# Mutating a helical minibinder against RecX

The starting design is a 66-residue minibinder that lays two helices against a mostly helical surface of its target, the regulatory protein RecX from Flavobacteriales. Every structure and binding verdict here comes from computation, not measurement.

Target sequence: MDNQNILIKIQRYCAYQERCTAEVVTKLKKLGALESDINKLINDLKNSSFLDEERYAISFAESKFHQKKWGLKKISSHLFQKGIAKEVIEKAISSISSEEISVALSLLYEKKWMSLSNETDPFKRKQKTLRYLLSKGYSYDEISIYFD

Starting binder: ERESSEKERELEEDLRELIIALRRLIARLERRIARSSSSNEEMNRSDRKAIKRRRAQLAPVEARLQ

A model of the two together, with the target as the first chain:
């Protein structure tokens, strides 16, 4: 397999959407790249800015927060599973302000609480609401102010 | 030779596809800037930085096709 063909194909893969290094390694193997060449190809992509884990992490965090209303814990966990370094994760989630988090959480709380209007036991309604907010990745401290 | 000529044609097509992808990205970012209000200056600044990055990627690929 010619490394020039592989390089062009992987550059297109990266141009289509932001990628993490793990995704690029997997794609390079599917394209037939030799194991001995993978590190050089990754470095070439980073040096030419086709691959940037910080851009990937920021894009991932923004997308999941704004489109799926994920809390920071869930975003961080998924980025960690993708092999993103802790300091890069922290930088990416720092772009989401506490004010934005508070607004998103209040909207999720209201929607979920109201959706449980047929649950007449307030203790059960609270526990169901809490479980849902935790499953979206919000911390116990963040959601506790709504249960006072 | 025939196999070598087919490899050159495949590389040329891959280069053209990459050029198309990069040009489409630049055009989309330019359209987003053109539509945005002055209140979106931070997003516009980020989009201009992305355009500069994509143009720097595009130029050497275009040169290889010449």
């Amino acid at each position: 397999m010619d490394n020039q063909n592989i390089l062009i194909k992987i550059q297109r893969y990266c141009a289509y959407q932001e990628r993490c290094t793990a995704e690029v390694v997997t794609k390079l193997k599917k394209l037939g790249a030799l194991e001995s060449d993978i590190n050089k190809l990754i470095n070439d992509l980073k040096n030419s800015s086709f691959l940037d884990e910080e851009r990937y992490a920021i894009s991932f965090a923004e997308s999941k927060f704004h489109q799926k209303k994920w809390g920071l814990k869930k975003i961080s966990s998924h980025l960690f599973q993708k092999g993103i370094a802790k300091e890069v994760i922290e930088k990416a989630i720092s772009s989401i302000s506490s004010e934005e988090i508070s607004v998103a959480l209040s909207l999720l709380y209201e929607k979920k609480w109201m959706s449980l209007s047929n649950e007449t036991d307030p203790f059960k309604r609270k526990q169901k609401t809490l479980r849902y907010l935790l499953s979206k990745g919000y911390s116990y401290d963040e959601i506790s102010i709504y249960f006072d | 030779e025939r196999e070598s000529s087919e490899k050159e044609r495949e590389l040329e097509e891959d280069l053209r596809e990459l050029i198309i992808a990069l040009r489409r990205l630049i055009a989309r970012l330019e359209r987003r800037i053109a539509r945005s209000s002055s209140s979106n200056e931070e997003m516009n600044r980020s989009d201009r930085k992305a355009i500069k990055r994509r143009r720097a990627q595009l130029a050497p690929v275009e040169a290889r096709l010449q």

On the binder's first helix, D14, L15 and L18 gather around target I8, and L25 rests on target A15. Binder E10 and D14 form salt bridges with target K9, as binder E17 does with target R12. On the second helix, R54 pairs with target E18, Q57 hydrogen-bonds to a target loop, and R64 to target Q4. Each design changes the current lead, meaning the best binder so far, and all mutations are in the binder.

1. There is reason to expect that L18F with Q57M makes binding much weaker. In the lead, L18 nestles among target I8, Q11 and R12, while Q57 hydrogen-bonds to the backbone of target S48 and S49. Phenylalanine may crowd the first site, and methionine lacks the amide for the second, but the variant cannot be placed reliably enough to tell.

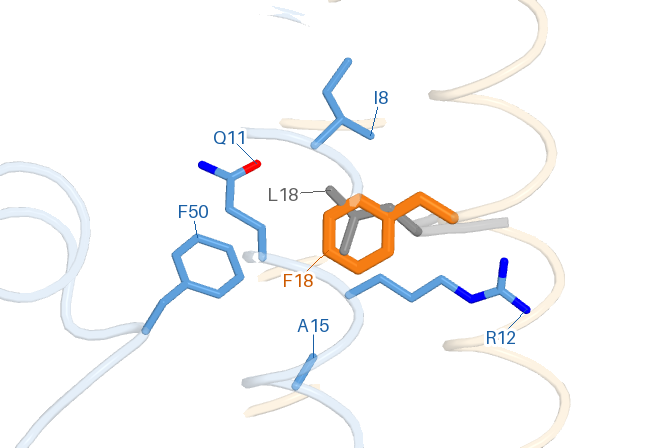
L18F beside target I8, Q11, R12, A15 and F50, with the old side chain gray, the new one orange and target residues blue. These views use one predicted model apiece and draw its polar contacts as dashes; the discussion ignores those that don't recur across predictions.

2. The thing to know about L22V with R64D is that the pair greatly weakens the predicted interaction. L22 only grazes target A15 and F50, and R64 hydrogen-bonds to target Q4. A short, acidic aspartate is unlikely to keep that bond, though without a dependable model neither mutation can take the blame.

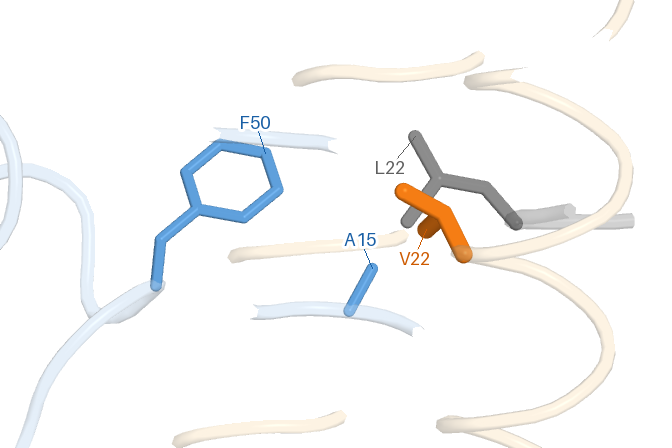
L22V near target A15 and F50.

3. E17K with L18Y is predicted to leave the binder holding RecX far less tightly. Lysine puts a positive charge where E17 paired with target R12, and tyrosine brings a bulky ring to the leucine's site. Either could hurt, but the new contacts are too uncertain to read.

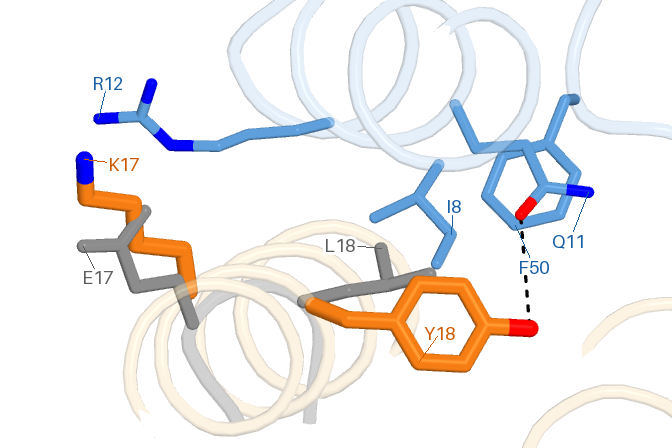
L18Y and E17K with target I8, Q11, R12 and F50.

4. Versus the current lead, the E17F and Q57F variant is predicted to be a much weaker binder. Phenylalanine can supply neither the salt bridge to target R12 nor the hydrogen bonds to the target loop. That explanation rests on chemistry alone, since no trustworthy bound arrangement emerges.

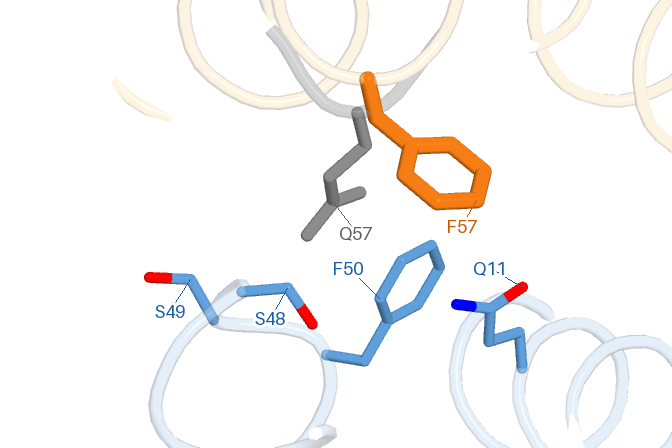
Q57F, laid onto the earlier design's pose, with target Q11, S48, S49 and F50.

5. We can expect D14E with E17W to make binding neither stronger nor weaker. E14 still lies against target I8 and K9, and W17 against target R12, but both positions lose their salt bridges. Packing may compensate, including a new contact between binder L11 and target I8. The starting design remains the lead.

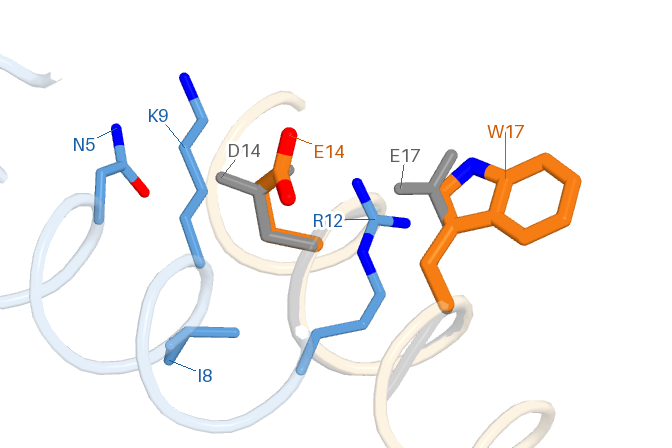
D14E and E17W with target N5, I8, K9 and R12.

6. The main point about L25Y is that it strengthens the modelled interaction. Leucine rested on target A15, whereas tyrosine only brushes target A15 and E18. The gain may be indirect: binder R54 now hydrogen-bonds to the backbone of target C14 and leans on target A15. This design becomes the lead.

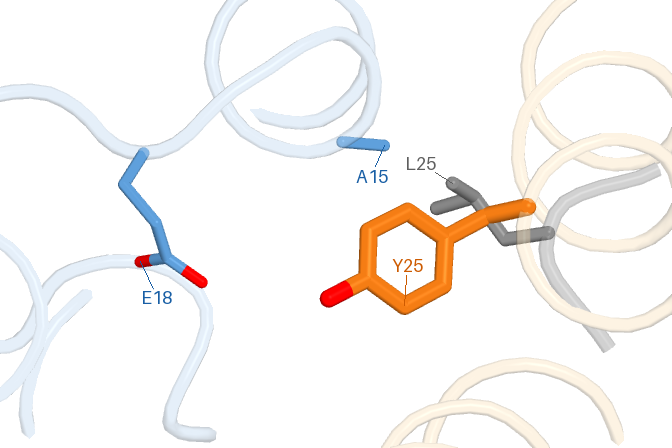
L25Y near target A15 and E18.

7. E8S with D14L leaves the binder gripping RecX more tightly, by prediction. Position 8 has no lasting target contact before or after. In the current lead, D14 touches target I8 and K9 without a salt bridge, and L14 covers both plus target N5. Better nonpolar packing is a plausible cause, although D14L is not tested alone. Both mutations carry forward.

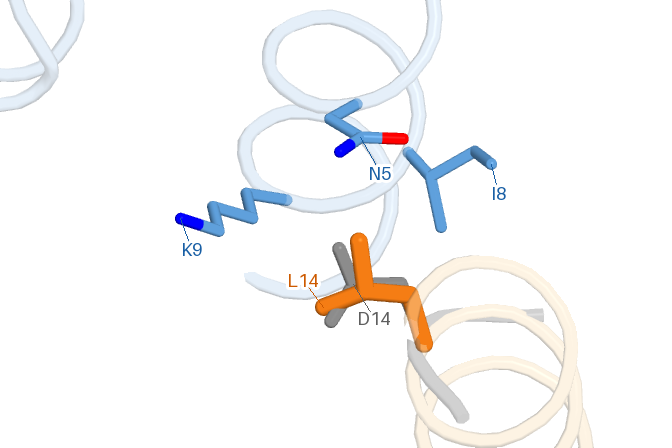
D14L with target N5, I8 and K9.

8. Against the current lead, Q57V is computed to be the weaker binder. Valine keeps the contact with target F50 but gives up the backbone hydrogen bonds to target S48 and S49. Elsewhere, binder R54 loses its bond to target C14, while binder Y25 gains one to target R55. Glutamine's amide seems to offer something that packing alone cannot.

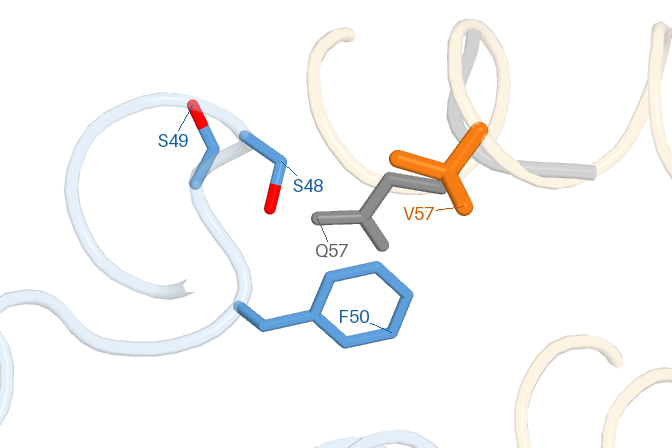
Q57V with target S48, S49 and F50.

9. There are grounds to expect that E17D with R64P makes binding much weaker. D17 retains the salt bridge to target R12, but P64 loses the bond to target Q4, and binder L14 slips off target I8. Proline also tends to disrupt helices, which makes it the likelier, though unproven, cause.

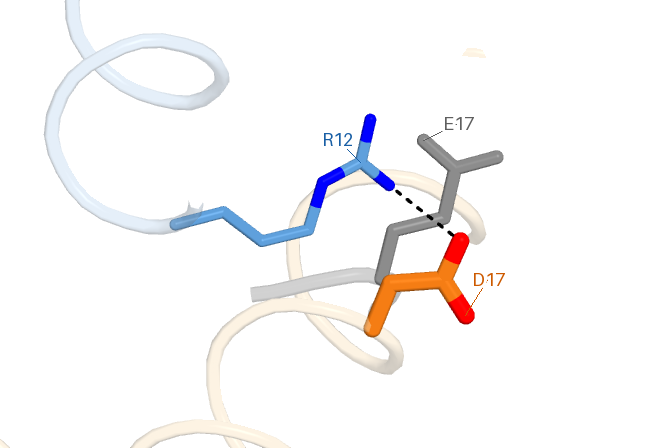
E17D beside target R12.

10. What to know about L22M with Y25R is that the predicted interaction stays about the same. Position 22 trades its contact with target A15 for target F50. R25 skims target A15 and Y16, as lightly engaged as the tyrosine was, and binder R54 shifts its backbone bond from target C14 to A15. These look like even exchanges, and the lead is unchanged.

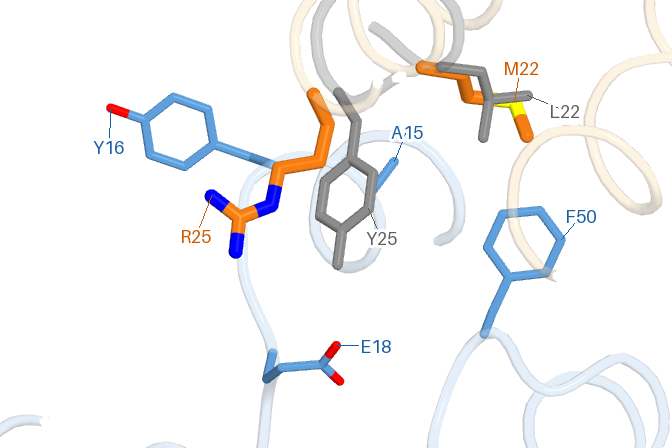
L22M and Y25R with target A15, Y16, E18 and F50.

11. L18A with R64K is expected to leave the binder attached far less tightly. Alanine removes most of the side chain that met target I8, Q11 and R12, and lysine may not reproduce arginine's bond to target Q4. The variant's placement is uncertain, and the two effects cannot be separated.

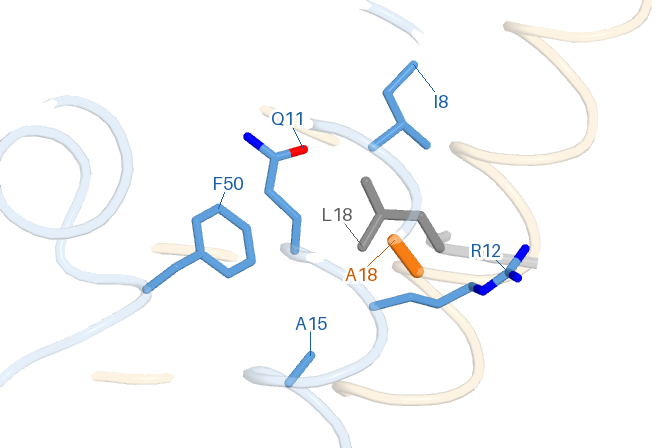
L18A with target I8, Q11, R12, A15 and F50.

12. Compared with the current lead, L14F is predicted to be a far weaker binder. Phenylalanine meets target N5, I8 and K9 just as leucine does, so the contacts do not explain the drop. Perhaps the rigid ring fits this helix surface less well.

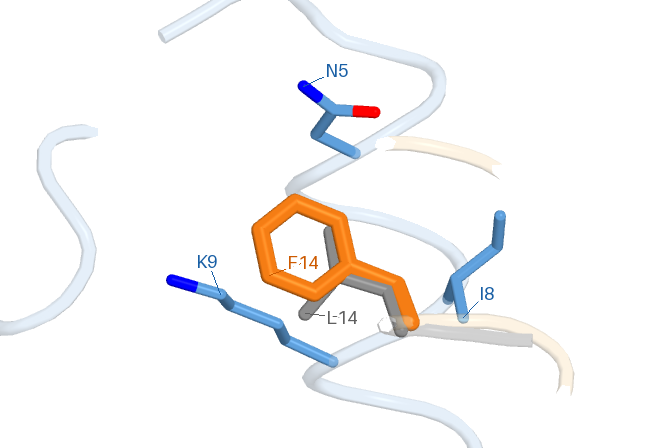
L14F with target N5, I8 and K9.

13. Expect Y25W with R53N to make binding much weaker. W25 presses on target C14, A15 and E18, where tyrosine made only light contact. N53 gains a hydrogen bond to target S49 but loses the salt bridge that R53 makes with target E18 in the lead. Binder Q57 also loses its bond to target S49. Either mutation could be responsible.

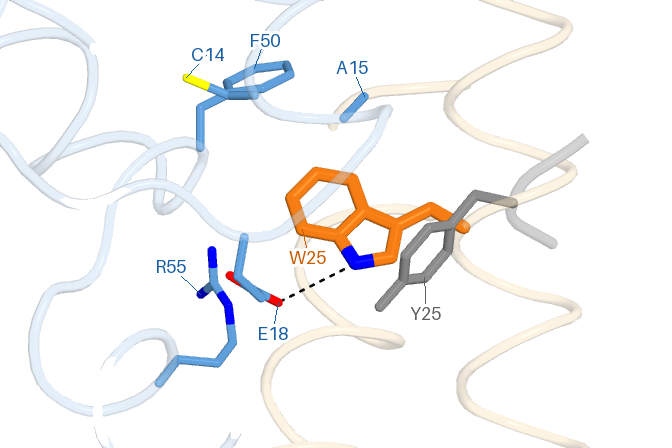
Y25W with target C14, A15, E18, F50 and R55.

14. The thing to know about Y25W alone is that it sharply weakens the predicted interaction, so the previous drop does not require R53N. Tryptophan sits more fully against target A15 and E18 than tyrosine does. The contacts leave the penalty unexplained, but they show that more contact need not mean a better design.

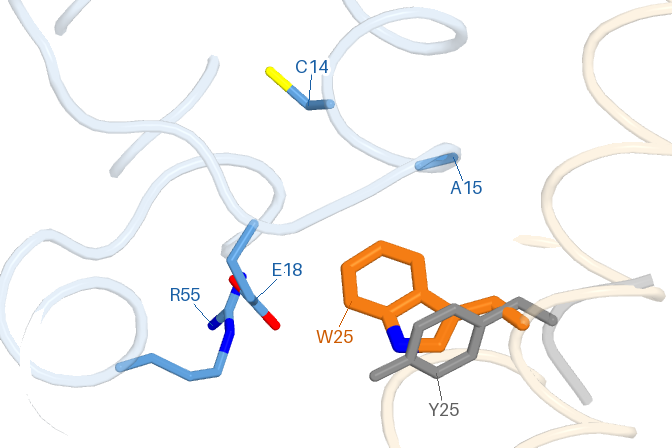
Y25W with target C14, A15, E18 and R55.

15. E42F with K49R is modelled as binding RecX more tightly. Neither original residue holds a target contact, and R49 does not either, but F42 settles onto target I58 and S95. Binder Y25 also gains packing on target E18 and a hydrogen bond to target R55. The ring probably helps by extending the interface, though its effect is not isolated. Both mutations join the lead.

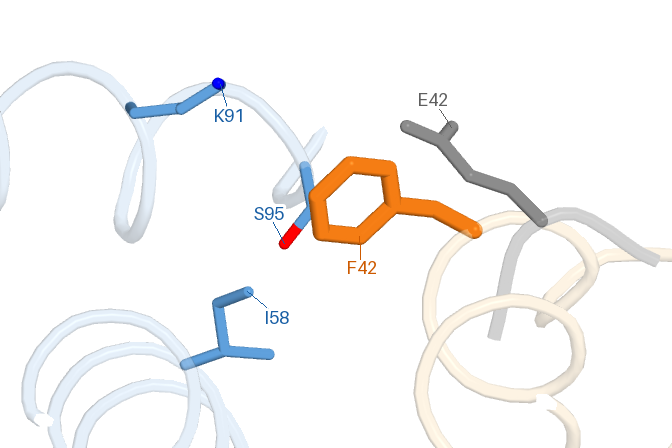
E42F with target I58, K91 and S95, the old binder laid onto the new pose.

16. Versus the current lead, the E6N and P60A variant is predicted to be about as good a binder. Neither position engages the target before or after, which fits the result. The lead stays as it is.

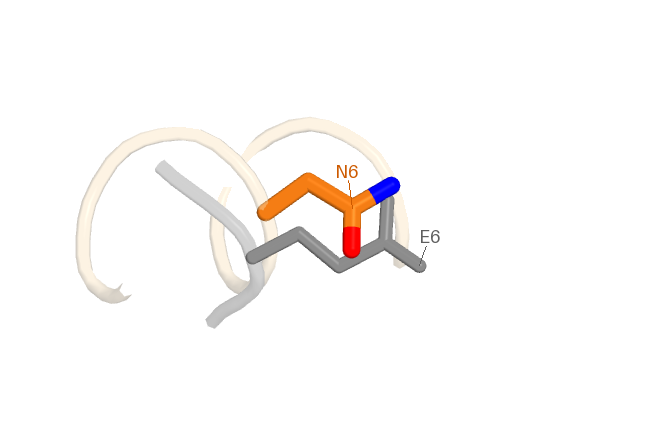
E6N, with no target residue close enough to draw.

17. There is reason to expect that A50S with L65A makes binding much weaker. A50 sits against target R55 and serine does not, while position 65 has no persistent contact either way. Binder Y25 loses its bond to target R55, and binder M43 leaves target I58. A polar serine may unsettle this patch, but L65A could also affect the binder's own fold.

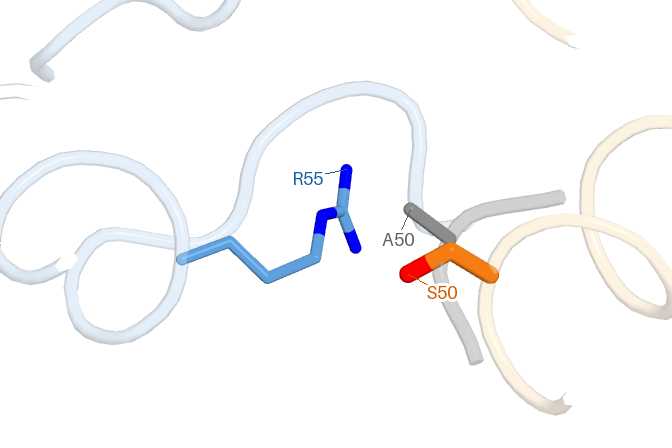
A50S beside target R55.

The best design overall is design 15, which carries E8S, D14L, L25Y, E42F and K49R and is predicted to bind far better than the start.

Final binder: ERESSEKSRELEELLRELIIALRRYIARLERRIARSSSSNEFMNRSDRRAIKRRRAQLAPVEARLQ

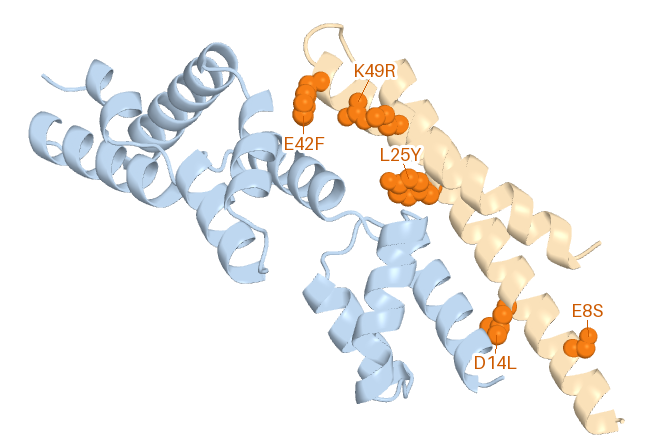
The final complex, with the target pale blue, the binder pale orange and side chains that differ from the start as orange spheres.

## What RecX wants from a binder

Around target I8, the predictions favor medium-sized aliphatic side chains: leucines at binder positions 14, 15 and 18. Phenylalanine at 14 is costly, and every replacement of L18 fares badly, though always alongside another mutation. Binder E17 pairs with target R12, but tryptophan is tolerated there together with D14E, so that salt bridge appears negotiable.

In the middle of the site, they favor hydrogen bonding. Glutamine at binder position 57 holds the backbone of target S48 and S49, and binder R54 that of target C14 and S49. Tyrosine at binder position 25 ends up bonded to target E18 and R55, although arginine there does about as well in an earlier lead when paired with L22M. Binder S46, D47 and the small A50 surround target R55, while nonpolar F42 and M43 extend the interface over target I58.

The clearest mutations to avoid are L14F, Y25W and Q57V, each of which lowers predicted binding on its own. Paired mutations also advise caution about serine at binder position 50 and about replacing binder R64, even though that arginine is not among the final contacts.